Mutating a nanobody against Salmonella reactive intermediate/imine deaminase

Target deaminase: MNVIINSPDAPAAVGPYVQAVKANGFIFVSGCIPLEPETNTLCPGGIKEQTRRVMMNLQAVLNADGLKFSHIVKTTCFIRDMNEFPEFNEVYESFFNGQFPARSCIEVCRLPRDALVEIEAIVSQ

Starting nanobody: QVQLVESGGGLVQVGGSLRLSCVVSGSKFSKSIIGWYRQAPGKRREMVADIFGEDTTIYAGSVKGRFTISRDNAKKTSYLQMNNVKPEDTGVYYCRLGADEGYWGQGTQVTVSS

This is the structural model for those sequences.
């Protein structure tokens, strides 16, 4: 049986998806985009500000099940401009305490709401 | 055990300057997120500035251009330089370390007199 995870501290799901699903000892977290949780509007600023917002939204989803960044086993990162990878990476890295998940990072043509970054995660206890 | 001790708060006139310090002990300091947050009476605690890695910084719109966050890894200290302060900058300022095991200081009061 799959368990739906929903955090009031992360942007509400506004489409045919949930924030995360727990199944078979794993948690599959929907791609977080840099929406402000309270207004569901895009965080202002560039790649640094938006990456911070995405990581904060991801944290809120993890916290709903008592989990931390150290429980993430895989991230998939979608960014609009690979030239901004160093700035993205420095913010991203700061949320992990030296224990990094597996990662793919790819440049994409467009993200929802014209976001600069989206991150999905697979989590294990 | 991790401890964060803020200092440097006090009374400051509108348009003036103040420098806050946050000394961290009991933790690995370098590469951790260091943030400054503030809370005015009756309001939520809000982000003021974050510093990521060595020198990647983010500021709240209300303080951008007036406040500067920095860190000294050798001293395990973060600074918040507050310039051209406004009455809306009044509040208790907290520093925060880390993401997963986020640690907070006890806060230091800043009061801007008009």
């Amino acid at each position: 049986m799959n368990v739906i995870i929903n955090s009031p501290d992360a942007p509400a799901a506004v489409g045919p998806y949930v924030q995360a699903v727990k199944a078979n000892g794993f948690i599959f977290v929907s791609g977080c985009i840099p929406l402000e949780p309270e207004t569901n509007t895009l965080c202002p600023g560039g790649i640094k500000e938006q990456t911070r917002r995405v990581m904060m939204n991801l944290q809120a989803v993890l916290n709903a099940d008592g989990l931390k960044f150290s429980h993430i086993v895989k991230t998939t990162c979608f960014i609009r401009d690979m030239n901004e990878f160093p700035e993205f990476n420095e913010v991203y890295e700061s949320f992990f305490n030296g224990q990094f998940p597996a990662r793919s990072c790819i440049e994409v043509c467009r993200l929802p709401r014209d976001a600069l970054v989206e991150i999905e995660a697979i989590v294990s206890q | 055990q991790v401890q964060l001790v803020e200092s440097g708060g006090g009374l400051v006139q509108v348009g003036g300057s103040l420098r806050l310090s946050c000394v961290v002990s009991g933790s690995k300091f370098s590469k951790s997120i260091i943030g400054w947050y503030r809370q005015a009476p009756g309001k939520r605690r809000e982000m003021v500035a974050d510093i990521f890695g060595e020198d990647t910084t983010i500021y709240a719109g209300s303080v951008k251009g007036r406040f500067t966050i920095s860190r000294d890894n050798a001293k395990k200290t973060s600074y918040l330089q507050m310039n051209n302060v406004k009455p809306e900058d009044t509040g208790v300022y907290y520093c925060r370390l880390g993401a997963d095991e986020g640690y907070w200081g006890q806060g230091t009061q800043v009061t801007v007199s008009s």

The site is mostly helical. The binder's CDR2 loop covers target Val91, Ser94 and Phe95, along with the charged target residues Lys48, Glu49, Arg52 and Glu90. CDR1 also meets target Ser94 and Phe95, while CDR3 reaches target Gln59, Lys68, Phe69 and Ser70.

All structures and binding outcomes here are computed predictions, not measurements. Each step is compared with the reference, the best design so far. Residues belong to the binder unless marked as the target's, and numbering is sequential along each chain.

Step 1. Is Thr56→Val predicted to bind more tightly or more loosely than the reference? Result: Neither; it does about as well and is not kept. Valine still rests against target Lys48 and Glu90 but lacks the hydroxyl that bonded to the latter. Asp55 also ceases to sit near that like-charged glutamate, which may offset the loss.

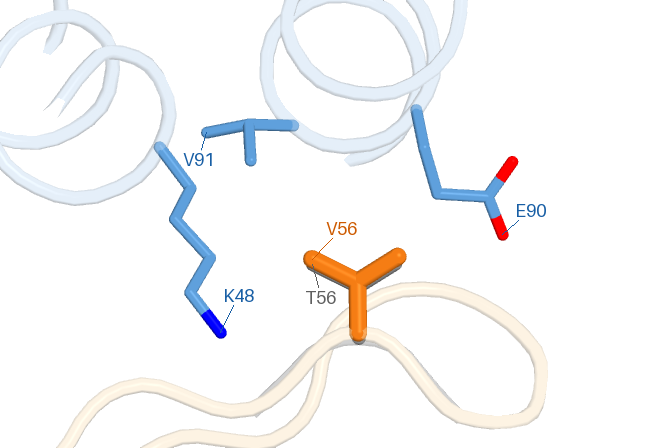
Thr56→Val, with the old side chain gray, the new one orange, and target Lys48, Glu90 and Val91 blue. In every panel, a dashed line is a polar contact in that particular model; a bond that most other predictions lack is treated as absent in the text.

Step 2. Can Asp100→Ser out-bind the reference in the model? Result: No, it falls far short. Aspartate lies against target Lys68 and Phe69 and hydrogen-bonds to the backbone of target Phe69 and Ser70. Serine only grazes this area, probably being too short to replace the carboxylate.

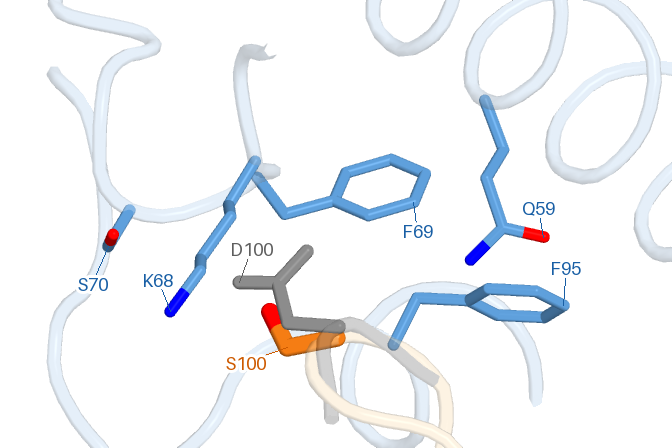
Asp100→Ser beside target Lys68, Phe69 and Ser70.

Step 3. Should someone ordering Phe52→Tyr/Asp100→Tyr expect better or worse binding? Result: Much worse; predicted binding drops sharply. Phe52 ordinarily nestles among target Arg52, Val91, Ser94 and Phe95, while Asp100 holds the target backbone. The variant cannot be placed reliably, so its contacts are unknown, and this pair cannot show which mutation matters.

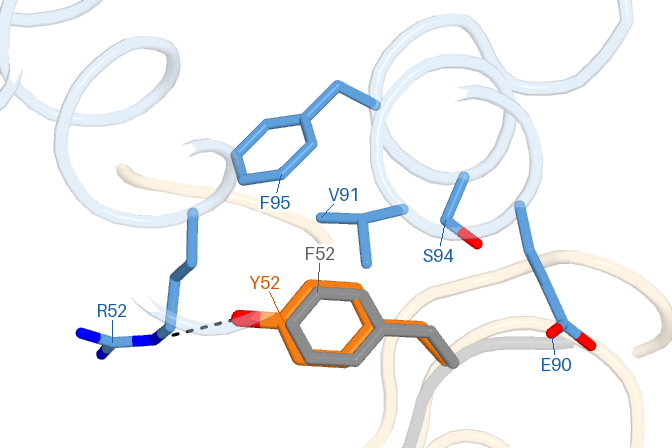
Phe52→Tyr among target Arg52, Val91, Ser94 and Phe95.

Step 4. What is the predicted consequence of Phe52→Val for target engagement? Result: Probably weaker engagement. Valine retains target Arg52 and Val91 but misses target Ser94 and Phe95, suggesting it is too small for the ring's space. Nearby, Thr56 loses its packing against target Glu90, and Thr57 its backbone hydrogen bond to target Lys48.

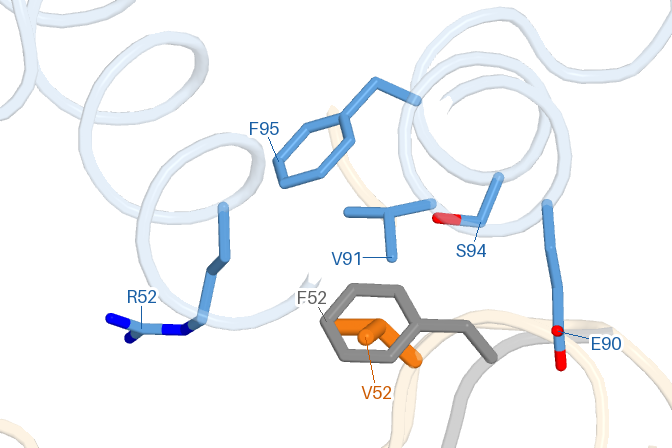
Phe52→Val with target Arg52, Val91, Ser94 and Phe95.

Step 5. Does the model have Thr57→Trp binding more tightly or more loosely? Result: More loosely, unfortunately. Both residues bond to target Lys48 through their backbone, and the indole adds no contact. Asp55 is no longer near target Glu90, which ought to help, so the contacts do not explain the decline.

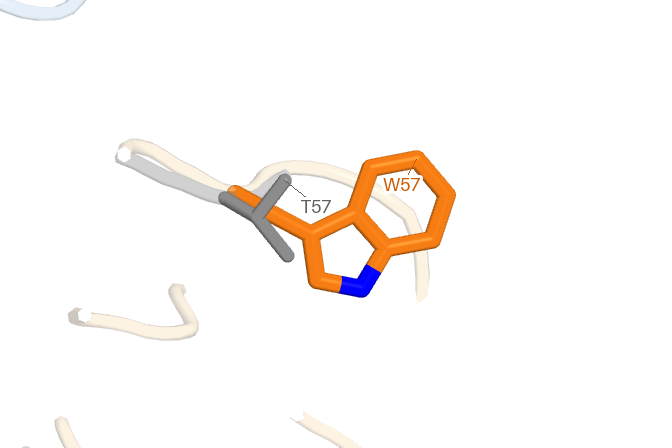
Thr57→Trp, with no target residue close enough to draw.

Step 6. Can Phe52→Leu beat the reference's predicted binding? Result: No, it falls short. Of the ring's partners, leucine keeps only target Val91, and Thr57 again loses its bond to target Lys48. Hydrophobicity alone seems insufficient, with the broad, flat ring spanning a surface that branched side chains cannot.

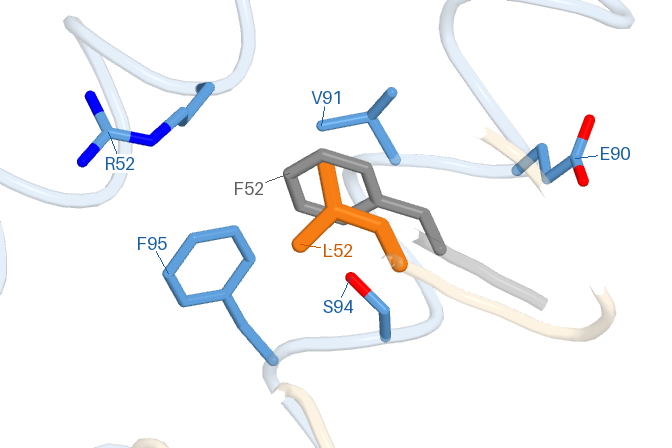
Phe52→Leu near target Arg52, Val91, Ser94 and Phe95.

Step 7. Is Phe52→Glu/Glu54→Lys expected to bind better or worse? Result: Far worse. The reference has its ring on the helical patch and the Glu54 backbone bonded to target Glu90, whereas the variant finds no dependable placement. A charge facing target Val91 and Phe95 is plausibly costly, but the charge reversal at position 54 may contribute too.

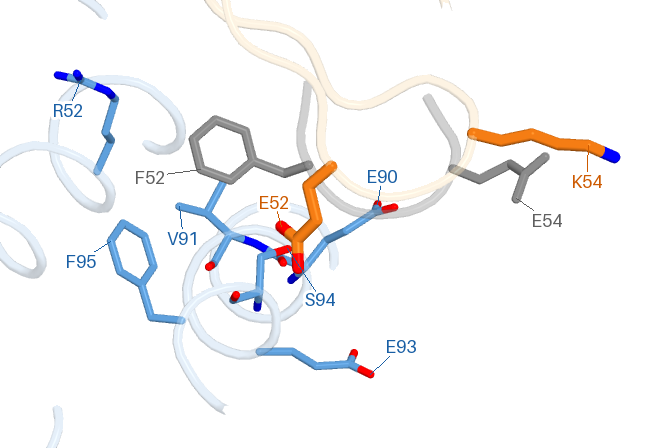
Phe52→Glu/Glu54→Lys laid onto the earlier design's pose, near target Arg52, Glu90, Val91 and Phe95.

Step 8. What does the model predict for engagement after Asp100→Tyr? Result: Probably much weaker engagement. A bulky ring replaces the carboxylate that bonded to target Phe69 and Ser70, and the binder's position becomes uncertain. This mutation alone could account for the drop in step 3, leaving the effect of Phe52→Tyr unknown.

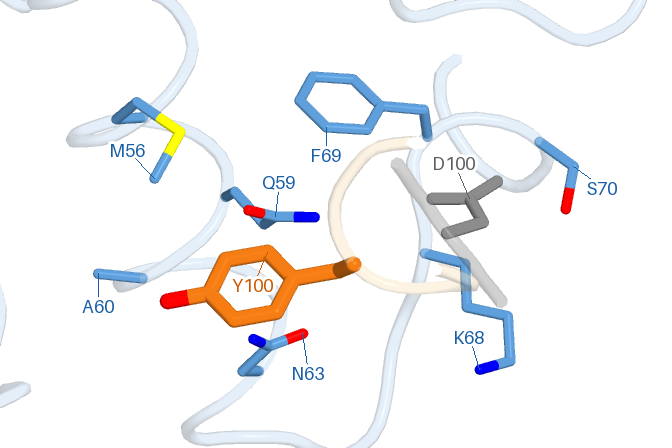
Asp100→Tyr laid onto the earlier design's pose, near target Gln59, Lys68, Phe69 and Ser70.

Step 9. Is modelled binding tighter or looser with Lys31→Arg/Asp100→Ser? Result: Much looser. Lys31 only brushes target Glu93 and Ser94, while Asp100 bonds to the target backbone. No trustworthy arrangement emerges for the variant. Serine was already damaging alone, and arginine does not rescue it.

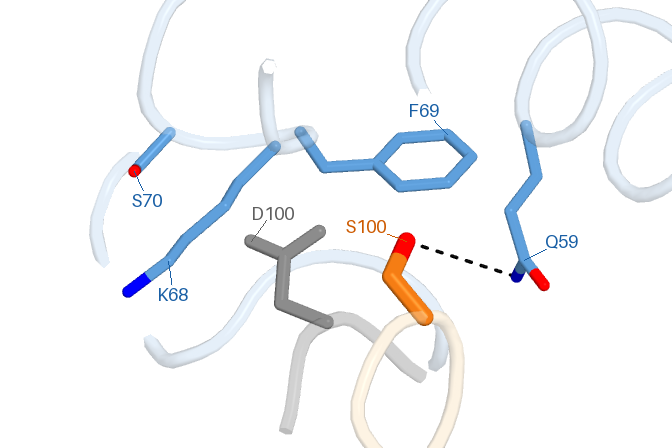
Asp100→Ser with target Gln59, Lys68, Phe69 and Ser70.

Step 10. Can Ser32→Leu be expected to out-bind the reference? Result: Yes, it can, and it becomes the new reference. Serine had no lasting contact with the target, whereas leucine leans against target Asn97. The longer, nonpolar side chain appears to extend the interface onto this loop.

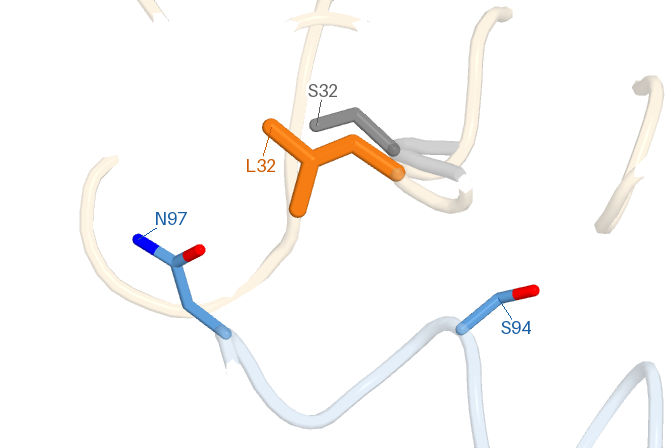
Ser32→Leu beside target Ser94 and Asn97.

Step 11. Would ordering Gly53→Trp bring better or worse predicted binding? Result: Far worse. Glycine's backbone hydrogen-bonds to target Ser94, and with tryptophan the model settles on no convincing complex. Such a close backbone approach probably leaves no room for a large side chain.

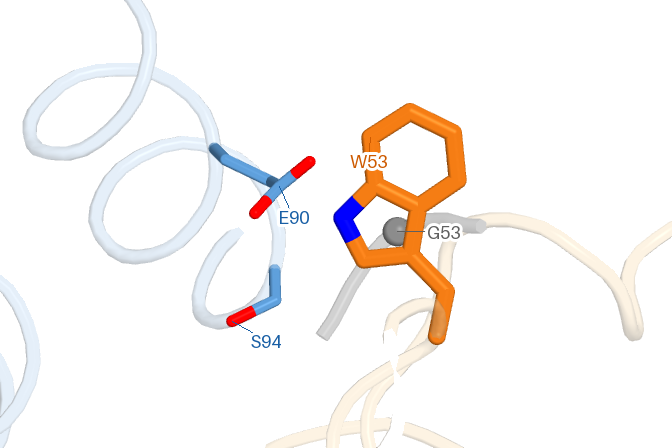
Gly53→Trp beside target Glu90 and Ser94.

Step 12. How is Ile58→Val/Glu101→Asp predicted to affect engagement? Result: Probably weaker engagement. Ile58 touches target Lys48, Glu49 and Arg52, but valine here keeps only the arginine. Asp101 meets target Lys68 without the longer glutamate's salt bridge. The binder also seems to shift: Phe52 trades target Ser94 and Phe95 for target Lys48, and Met47 leaves target Arg52. A new backbone bond from Ile33 to target Ser94 and a salt bridge from Arg44 to target Asp9 do not compensate. Neither mutation is tested alone.

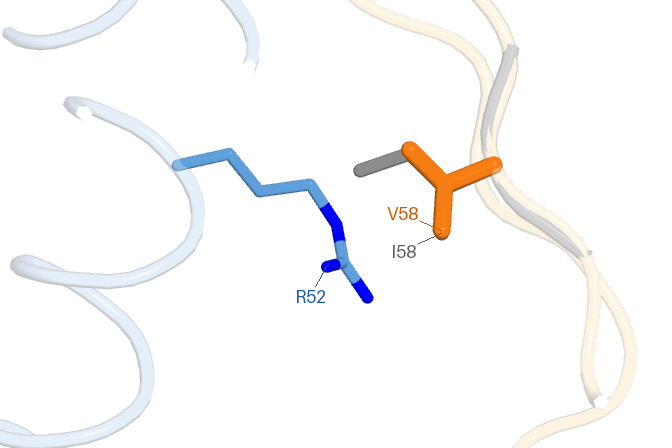
Ile58→Val beside target Arg52, with the old binder laid onto the new pose.

Step 13. Does Lys28→Thr/Thr56→Val tighten or loosen computed binding? Result: Neither; it does about as well, and the reference stays. Either residue at position 28 merely skims target Asn97. Val56 again preserves packing against target Lys48 and Glu90 without the hydrogen bond, suggesting that bond is dispensable.

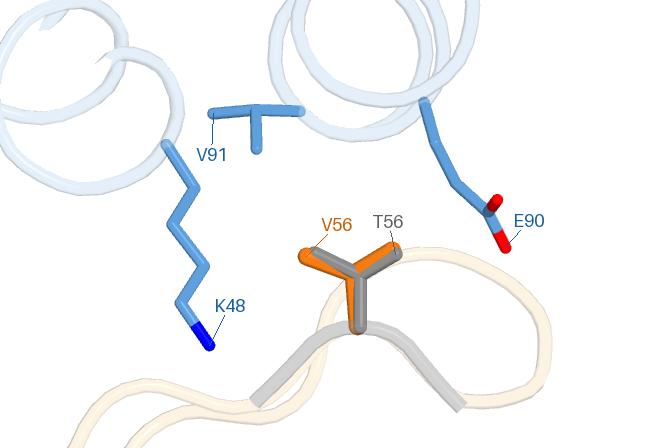
Thr56→Val near target Lys48, Glu90 and Val91.

Step 14. Can Leu32→Asn surpass the reference in predicted binding? Result: No, it falls short. Asparagine is similar in size but polar, and does not sustain leucine's contact with target Asn97. A salt bridge between Lys31 and target Glu93 also disappears. This supports a role for nonpolar packing at position 32.

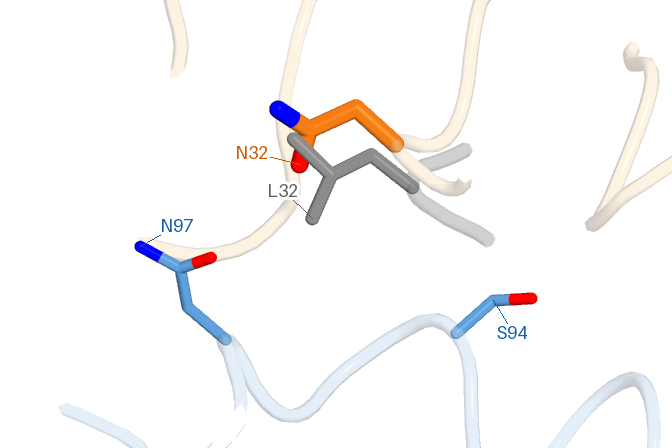
Leu32→Asn beside target Ser94 and Asn97.

Step 15. Should Thr56→His be expected to bind better or worse? Result: Much worse. Histidine keeps threonine's contacts with target Lys48 and Glu90, even adding a hydrogen bond to the lysine. However, Phe52 loses target Ser94 and Phe95, and Glu54 loses its backbone bond to target Glu90. The larger side chain may gain locally while unseating its neighbours.

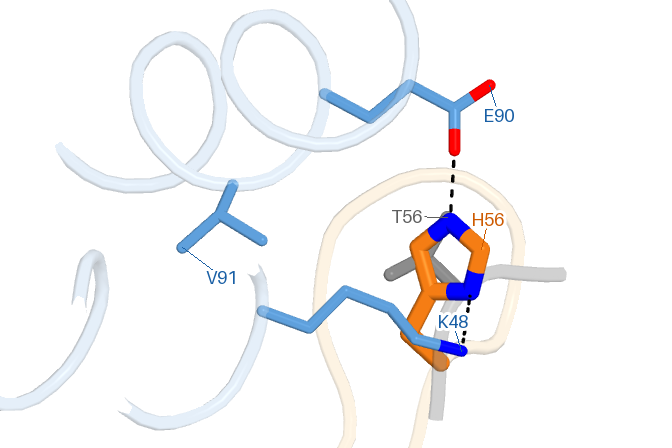
Thr56→His near target Lys48, Glu90 and Val91.

Step 16. What is the forecast for engagement with Thr56→Val/Ile58→Val? Result: Probably stronger engagement, and both mutations are kept. Val56 gives up the hydrogen bond but adds target Glu87 to its packing against target Lys48 and Glu90. Val58 retains target Lys48, Glu49 and Arg52. Asp55 no longer lies near target Glu90, though that brought no gain in steps 1 and 5. No earlier variant with either valine improved, so the two may fit best together against the carbon stems of these charged side chains.

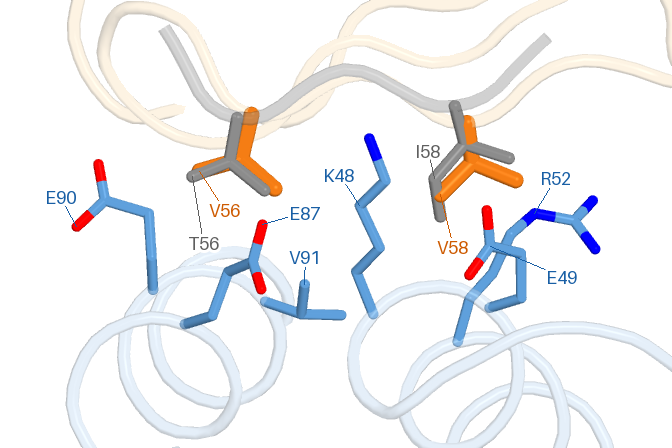
Thr56→Val/Ile58→Val with target Lys48, Glu49, Arg52, Glu87 and Glu90.

The best design carries Ser32→Leu/Thr56→Val/Ile58→Val. It is predicted to bind better than the start, and its interface is modelled with moderate confidence.

Final nanobody: QVQLVESGGGLVQVGGSLRLSCVVSGSKFSKLIIGWYRQAPGKRREMVADIFGEDVTVYAGSVKGRFTISRDNAKKTSYLQMNNVKPEDTGVYYCRLGADEGYWGQGTQVTVSS

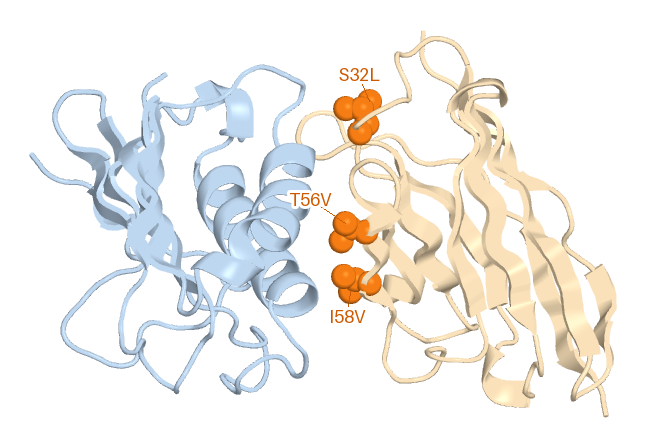
The final complex, with the target pale blue, the binder pale orange and side chains that differ from the start as orange spheres.

What does this target want from a binder? The predictions favor phenylalanine at 52 to span target Arg52, Val91, Ser94 and Phe95, glycine at 53 for a close approach, and aspartate at 100 to bond with target Phe69 and Ser70. Around these, they favor nonpolar leucine at 32 and compact valines together at 56 and 58. The final model also has salt bridges from Arg44, Asp50, Lys64 and Glu101 to target Glu38, Arg52, Glu49 and Lys68 respectively, though none is tested alone. The predictions argue against smaller aliphatic residues at 52, bulky rings at 53, 56 or 57, small polar residues at 32, and giving up the carboxylate at 100.